# Substitutions in a minibinder against an NlpC/P60 protein

The target was a bacterial NlpC/P60 domain-containing protein.

Target sequence: MMAAVMIALMAGCSSSPPRDRGWDGAPVFGSASRPDYDAERGEDVVRHALGYVGIPYRYGGNSAETGFDCSGLVWRVYRQATGITLPRDTYGISRTGIAIRSRELAPGDLVFFNTARRPYSHVGIYLGGDRFVHAPSSGGKVSVSRLSNRYWRHRFDGGRRIAF

Starting binder: SQEELMEKFVYLMDKLLKSMAKLKKQGYSDGELRQKRFDKMAEVFGAFDEINEETRKKAYEKTKKLAEKYGLEEVFEEIMKELMS

This is the structural model for those sequences.
Amino acid sequence: MMAAVMIALMAGCSSSPPRDRGWDGAPVFGSASRPDYDAERGEDVVRHALGYVGIPYRYGGNSAETGFDCSGLVWRVYRQATGITLPRDTYGISRTGIAIRSRELAPGDLVFFNTARRPYSHVGIYLGGDRFVHAPSSGGKVSVSRLSNRYWRHRFDGGRRIAF
Amino acid sequence: SQEELMEKFVYLMDKLLKSMAKLKKQGYSDGELRQKRFDKMAEVFGAFDEINEETRKKAYEKTKKLAEKYGLEEVFEEIMKELMS
């Protein structure tokens, strides 16, 4: 009887998720939790990703020795941290796992951007707070960027959580 | 100061436009220039956001002259349209 009452109260409190947009229409990042998040795995993904900071960008690259493109970094990190082999291309990765609202992003989740005038053309790994790590473009290197930077904020396409 | 922040923006825009001029000489289209330098684009956006509205008109005038020097007026106006939106 009391357990059913407690469950009903909690169900009523979860009727809708938090808004993904602030008062000014901008995305709100990473302030809400979800029960399906594995923090230990997320931390492992982040640790591996940060280990590659400074490695040069290379179109088609997927290792520290060859350099990385954006999807190659994500592919390598997830393979090493979790044993999961993701699709090698950004679009394929964008259809993997489950969609995550911007407010529900947690460290290790994937973030996608429209950098090439088409959705899901760039991918990075969310670090928590306002930050993500990615291999940006030719002439660059694996680095940490800020989601509050208008260039990235305006191009944000969505988040994905790779289960497991 | 606002003047120092503006000069940072002008510096970063000069670096971006110079890099794009190099790509244009290599045969890349105007549409490709922004794609291939989006990390420098992001730096320019960050610097622009630090300058106030009064200073942005002066920043535009200074950087427009740079765009004319590099022959990148159309690409520059597209960038500034996004920055001002």
């Amino acid at each position: 009887m009391m357990a059913a009452v407690m469950i009903a109260l909690m169900a009523g409190c979860s009727s809708s998720p938090p808004r993904d947009r602030g008062w000014d229409g901008a995305p709100v990042f990473g302030s809400a939790s979800r029960p399906d998040y594995d923090a230990e795995r997320g931390e492992d993904v982040v640790r591996h990703a940060l280990g590659y900071v400074g490695i040069p960008y290379r179109y088609g690259g997927n290792s520290a020795e060859t350099g990385f493109d954006c999807s190659g970094l994500v592919w390598r990190v997830y393979r090493q941290a979790t044993g999961i082999t993701l699709p090698r291309d950004t679009y394929g990765i964008s259809r993997t796992g489950i969609a995550i609202r911007s407010r529900e992003l947690a460290p290790g989740d994937l973030v996608f951007f429209n950098t090439a005038r088409r959705p899901y053309s760039h991918v990075g790994i969310y670090l928590g707070g306002d930050r993500f790590v990615h291999a940006p473009s030719s002439g660059g290197k694996v680095s940490v960027s800020r989601l509050s930077n208008r260039y990235w904020r305006h191009r944000f396409d969505g988040g994905r959580r790779i289960a497991f | 100061s606002q003047e120092e922040l503006m000069e940072k923006f002008v510096y970063l825009m000069d670096k971006l436009l110079k890099s794009m001029a190099k790509l244009k000489k290599q045969g890349y289209s105007d549409g490709e220039l922004r794609q291939k330098r989006f990390d420098k684009m992001a730096e320019v956006f960050g610097a622009f956001d630090e300058i106030n509205e009064e200073t942005r008109k002066k920043a535009y005038e200074k950087t427009k002259k740079l765009a004319e020097k590099y022959g990148l007026e159309e690409v520059f106006e597209e960038i500034m349209k996004e920055l001002m939106s």

All structures and binding outcomes here were computed, with no experiment behind them.

## Round 1: A42->E, V75->I

With A42->E and V75->I, the binder was predicted to bind far more tightly, and both were carried forward. In helix 3, A42 had rested against target Y151 and W152. Glutamate kept the W152 packing and a backbone hydrogen bond to target N149, and its carboxylate added hydrogen bonds to target S145 and W152. Binder R37 also gained contacts, while Q35 and F38 lost some. Position 75 made no lasting contact, so E42 was the likelier contributor, though it was not tested alone.

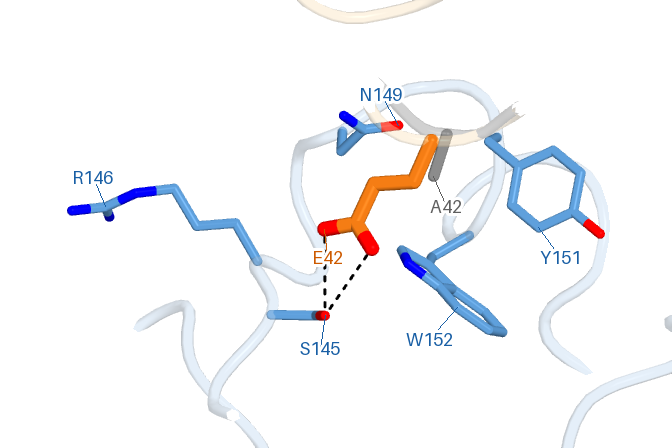
A42->E near target S145, N149 and W152, with the old side chain gray, the new orange and target residues blue. Each close-up shows one of several predicted models, with close polar atoms joined by dashes; only those that persist from model to model count as bonds in the text.

## Round 2: D49->E

In silico, D49->E lowered affinity, so the parent sequence stayed. Either acid at this helix 3 position lay against target R150 and formed a salt bridge with it, and binder S85 even gained a backbone hydrogen bond there. The contacts did not explain the decline.

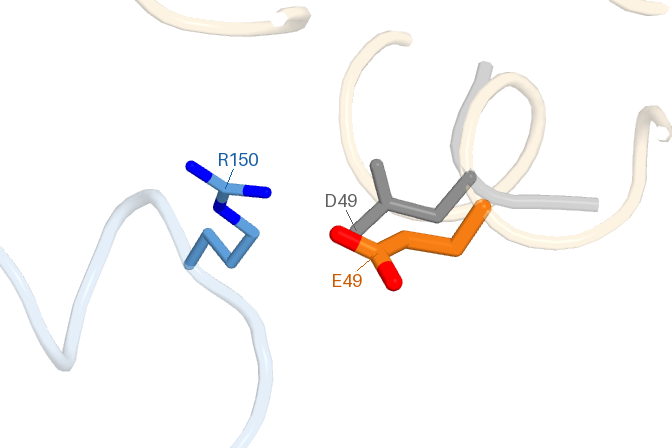
D49->E beside target R150.

## Round 3: R37->V, D39->E, M41->L, L83->S

Under R37->V, D39->E, M41->L and L83->S, the modelled interface became far weaker, and the set was dropped. In the parent sequence, R37 had hydrogen-bonded to target T115, H122 and P136, D39 to target S137 and G140, and the L83 backbone to target R150, while M41 leaned on target Y151. The variant could not be placed reliably, leaving the responsible substitution unknown.

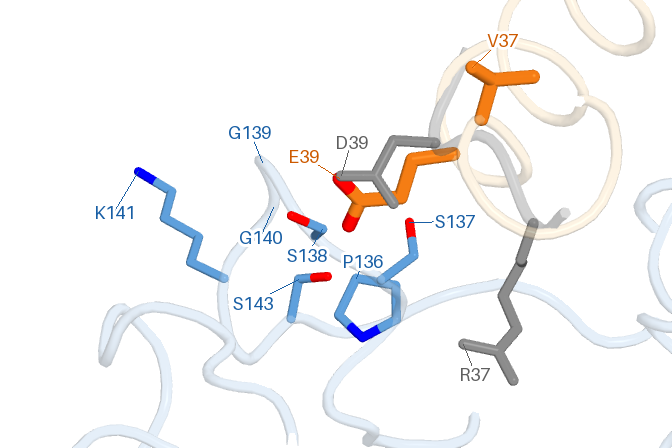
R37->V and D39->E, overlaid on the parent pose near target P136, S137 and G140.

## Round 4: R34->L

R34->L undermined the predicted interaction and was not kept. In helix 2, R34 had lain against target R117 despite their shared positive charge. Leucine removed that repulsion but only grazed R117. Binder R37 also lost contacts with target T115, P136 and S137, perhaps outweighing new packing by binder Q35 and F38.

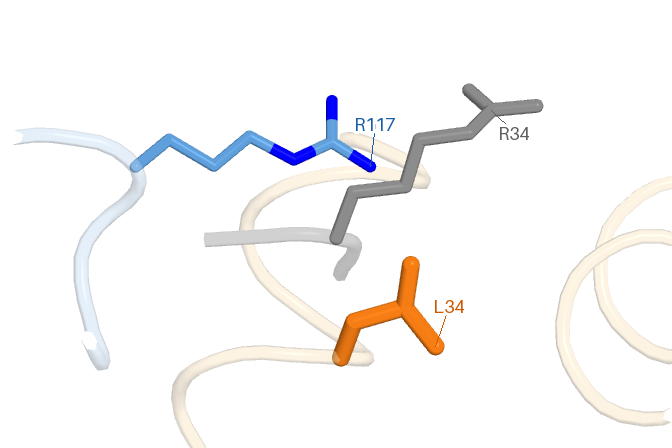
R34->L near target R117, with the old binder overlaid on the new pose.

## Round 5: E42->A, E43->Q, E61->K, I75->V

Introducing E42->A, E43->Q, E61->K and I75->V brought a steep decline in predicted binding, and the parent sequence stood. This reversed round 1 and changed two further positions that lacked stable target contacts. Alanine could not make the side-chain hydrogen bonds to target S145 and W152, again suggesting that they mattered.

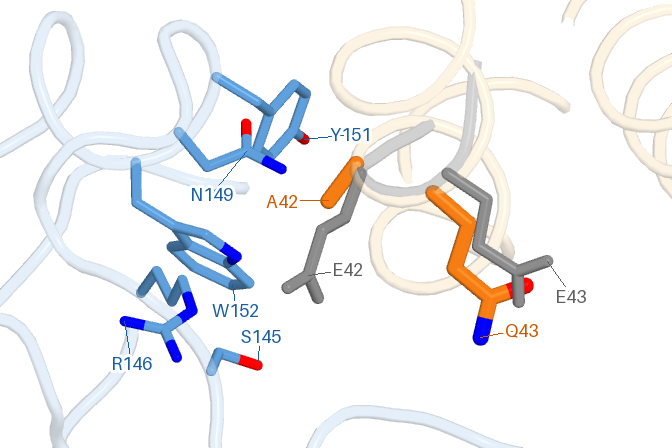
E42->A and E43->Q near target S145, N149 and W152.

## Round 6: F38->P

With F38->P present, the binder's predicted hold tightened, and the variant became the parent sequence. F38 had only brushed target S137, whereas proline nestled against target T115, S137, Y151 and W152. Binder Q35 regained target A116, although R37 gave up contacts. Proline is often tolerated at the start of a helix, as here in helix 3, and its compact ring probably fitted the aromatic patch better.

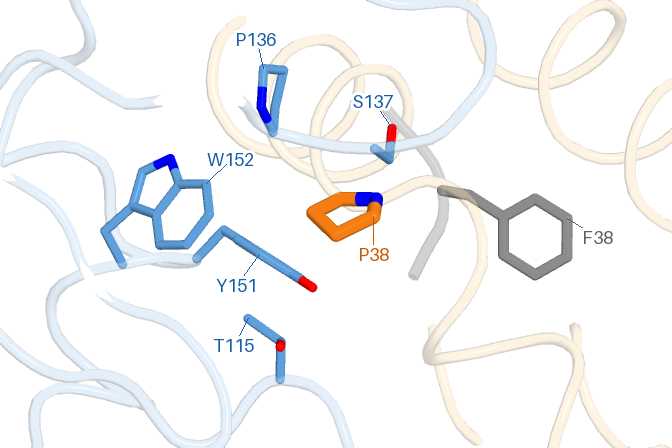
F38->P among target T115, S137, Y151 and W152.

## Round 7: S19->T

With S19->T, the binder was predicted to bind about as tightly, and serine stayed. Neither residue at this helix 1 position made lasting contact with the target.

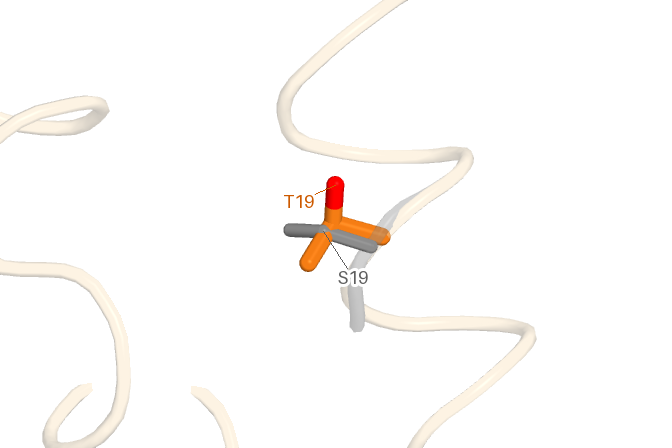
S19->T, with no target residue close enough to draw.

## Round 8: G31->K, Q35->L, D49->P, E82->L

In silico, G31->K, Q35->L, D49->P and E82->L sharply lowered affinity and were discarded. G31 had grazed target R117, Q35 had rested on target A116, and D49 and E82 had formed salt bridges with target R150 and R155, respectively. No reliable bound arrangement emerged. Losing both acids was a plausible cause, as was placing proline well into helix 3.

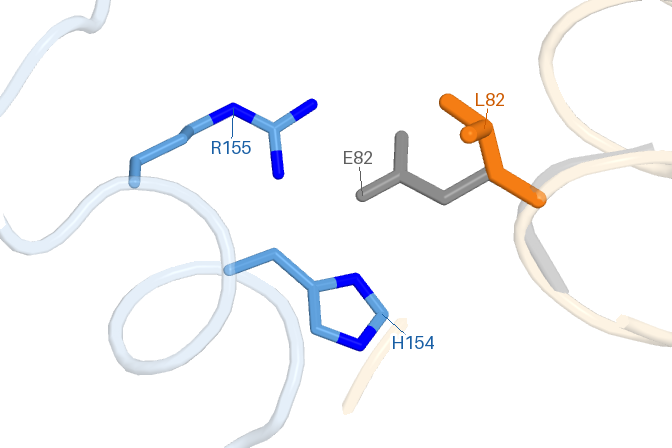
E82->L, overlaid on the parent pose near target H154 and R155.

## Round 9: K36->I, E42->D, F48->A, E82->D

Under K36->I, E42->D, F48->A and E82->D, the computed interface became much weaker, so none was kept. D42 retained its predecessor's hydrogen bonds and added one to target N149. D82 still bonded to target H154 and R155 but lost the H154 packing and the backbone bond to target R150. Binder positions 48 and 49 also lost a light touch and packing, respectively, on R150, while position 36 remained marginal. A looser fit around that arginine may have been responsible.

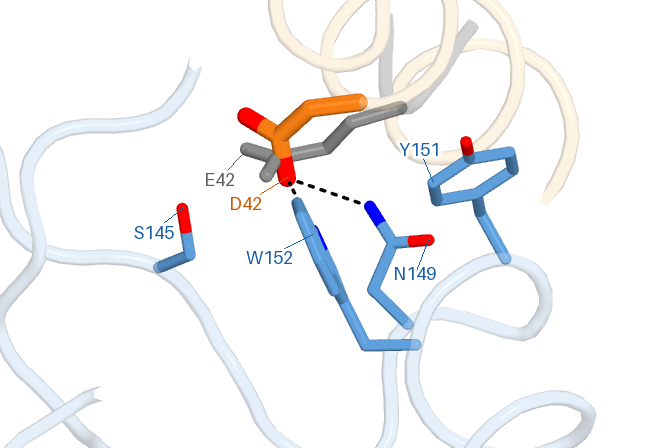
E42->D near target S145, N149 and W152.

## Round 10: P38->N

P38->N severely undermined the modelled interaction, and proline stayed. Asparagine merely brushed target Y151, giving up proline's packing there and on target T115, S137 and W152. Binder Q35, D39 and E82 lost contacts too. A polar amide apparently suited this aromatic patch less than a compact nonpolar ring.

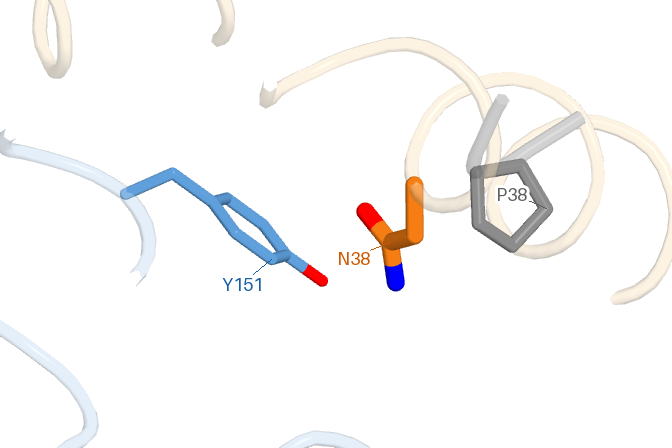
P38->N near target Y151, with the old binder overlaid on the new pose.

## Round 11: M6->E

Introducing M6->E produced no real shift in predicted binding, and the parent sequence remained. Neither side chain engaged the target steadily from helix 1, which probably explained why the added charge was tolerated.

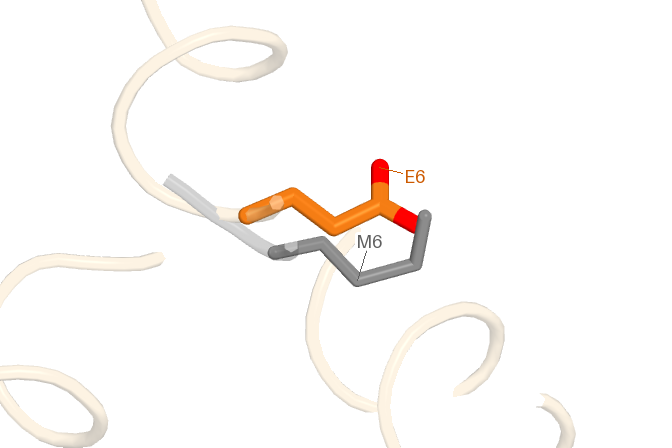
M6->E, with no target residue near enough to show.

## Round 12: S1->M, S19->T, R34->L, E61->K

With S1->M, S19->T, R34->L and E61->K present, the predicted hold tightened, and all four were carried forward. Only position 34 met the target. In this parent sequence, R34 sat near two positive target residues, R117 and R155, whereas leucine lightly touched target R117 and Y151.

Unlike in round 4, arginine had no close packing to lose, and binder R37 had already shed the contacts lost then. Relieving repulsion may therefore have paid off here, although the four substitutions were not separated.

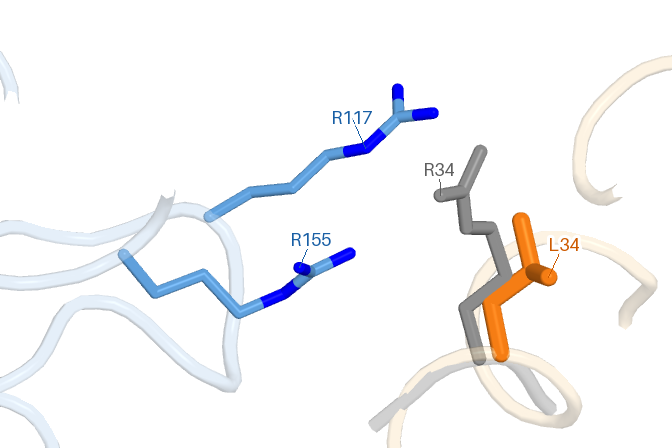
R34->L near target R117 and R155.

## Round 13: M41->I

With M41->I, the binder was predicted to bind far less tightly, and methionine stayed. Both residues lay against target Y151, but binder E82 lost its packing on target H154, and binder R56 approached the like-charged target R150. Beta-branched isoleucine may have seated helix 3 differently, though the contacts explained little of so large a drop.

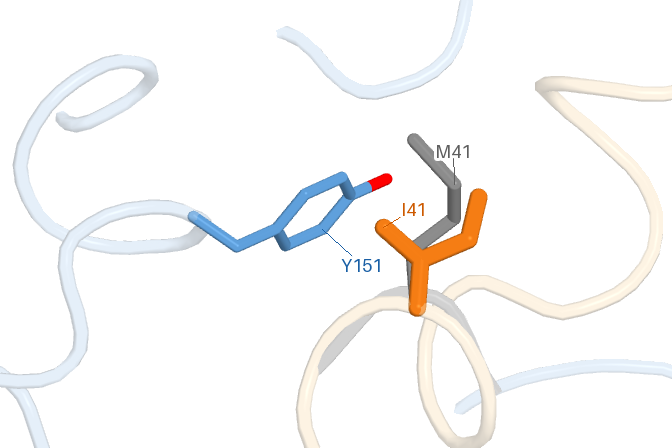
M41->I beside target Y151.

## Round 14: R37->L, F45->Y

In silico, R37->L and F45->Y greatly lowered affinity and were rejected. In the loop before helix 3, leucine lost arginine's contact with target G139. Tyrosine preserved phenylalanine's packing on target R150 and Y151, but binder E82 lost hydrogen bonds to target R150 and H154, and binder R56 again neared R150. Either the lost loop contact or the added hydroxyl could have contributed.

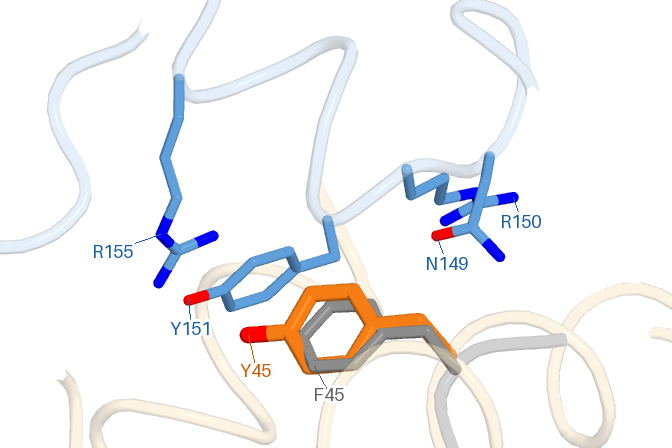
F45->Y near target R150, Y151 and R155.

## Round 15: Q35->R, K36->F, R37->A, D39->G

Under Q35->R, K36->F, R37->A and D39->G, the predicted interface became weaker, leaving the parent sequence in place. Position 35 still rested on target A116, and position 36 still skimmed target S137 and S138. The likelier costs came from alanine, which lost target G139, and glycine, which lost packing on target P136 and a hydrogen bond to S137.

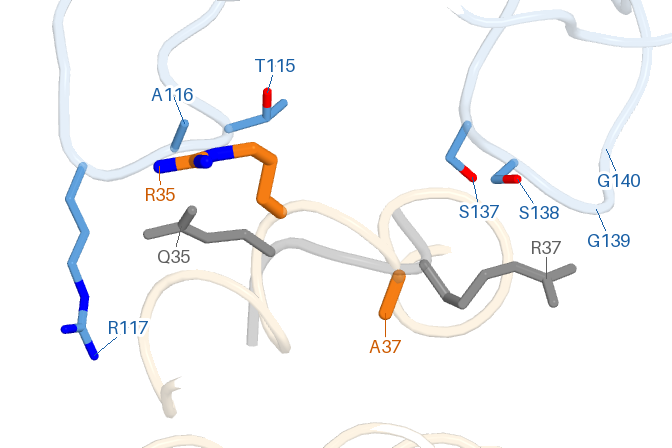
Q35->R and R37->A near target A116, S137 and G139.

## Round 16: R37->S, G46->T

R37->S and G46->T strongly undermined the computed interaction and were dropped. Serine lost the contact with target G139, while threonine hydrogen-bonded to target N149, which glycine had only grazed. The new bond did not rescue the pair, and the contacts left the size of the loss unexplained.

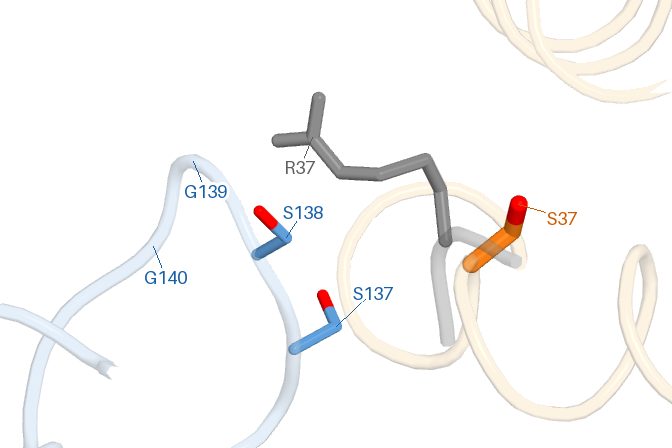
R37->S near target S137, S138 and G139.

## Round 17: F45->W

Introducing F45->W caused a large decline in predicted binding, so phenylalanine stayed. Tryptophan still lay against target R150 and Y151, but binder E82 lost its contacts with target R150 and H154. As tyrosine may have done, the larger side chain perhaps crowded the place where helix 5 met the target.

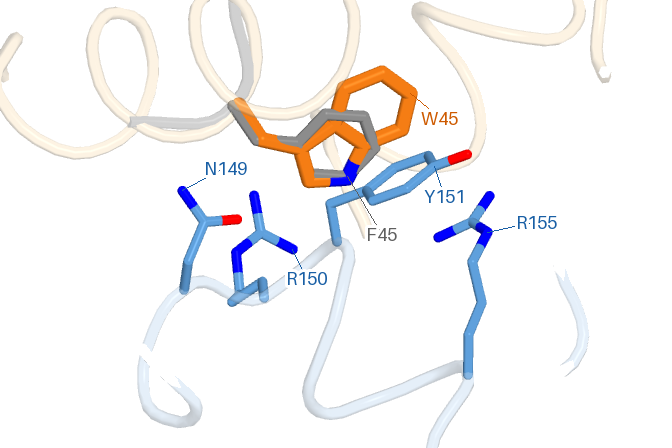
F45->W near target R150, Y151 and R155.

## What the predictions favored

The best design came from round 12 and was predicted to bind far better than the starting binder. It carried S1->M, S19->T, R34->L, F38->P, A42->E, E61->K and V75->I.

Final binder: MQEELMEKFVYLMDKLLKTMAKLKKQGYSDGELLQKRPDKMEEVFGAFDEINEETRKKAYKKTKKLAEKYGLEEIFEEIMKELMS

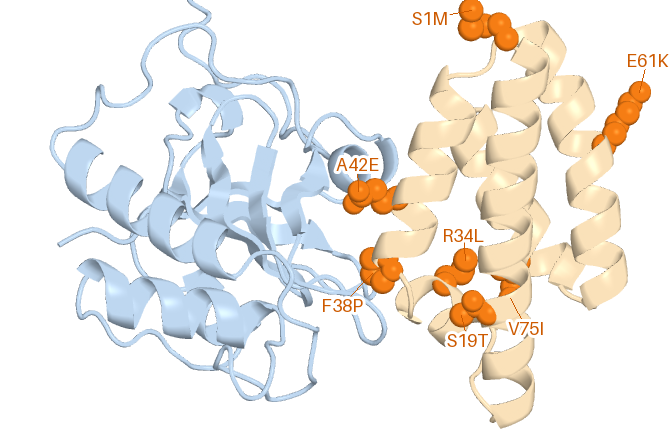
The final complex, with the target pale blue, the binder pale orange and side chains changed from the start as orange spheres.

Helix 3 carried most of the confidently modelled interface. Around target Y151 and W152, the predictions favored nonpolar binder residues of particular shapes: compact P38, flexible M41 and aromatic F45. They also favored binder acids facing hydrogen-bond donors and positive charges: D39 at target S137, E42 at target S145 and W152, and D49 at target R150.

From helix 5, binder E82 engaged target R150, H154 and R155, the L83 backbone bonded to target R150, and E78, never varied, formed a salt bridge with target R117. Binder Q35 and R37 added packing on target A116 and G139.

The predictions disfavored asparagine at binder position 38, isoleucine at 41, a larger ring at 45 and a longer acid at 49. Every variant replacing R37, D39, E42 or E82 also fared worse, though always alongside other substitutions. Removing the positive charge at position 34 was favored only in a later background and in combination, so a substitution's predicted value had to be judged with the sequence around it.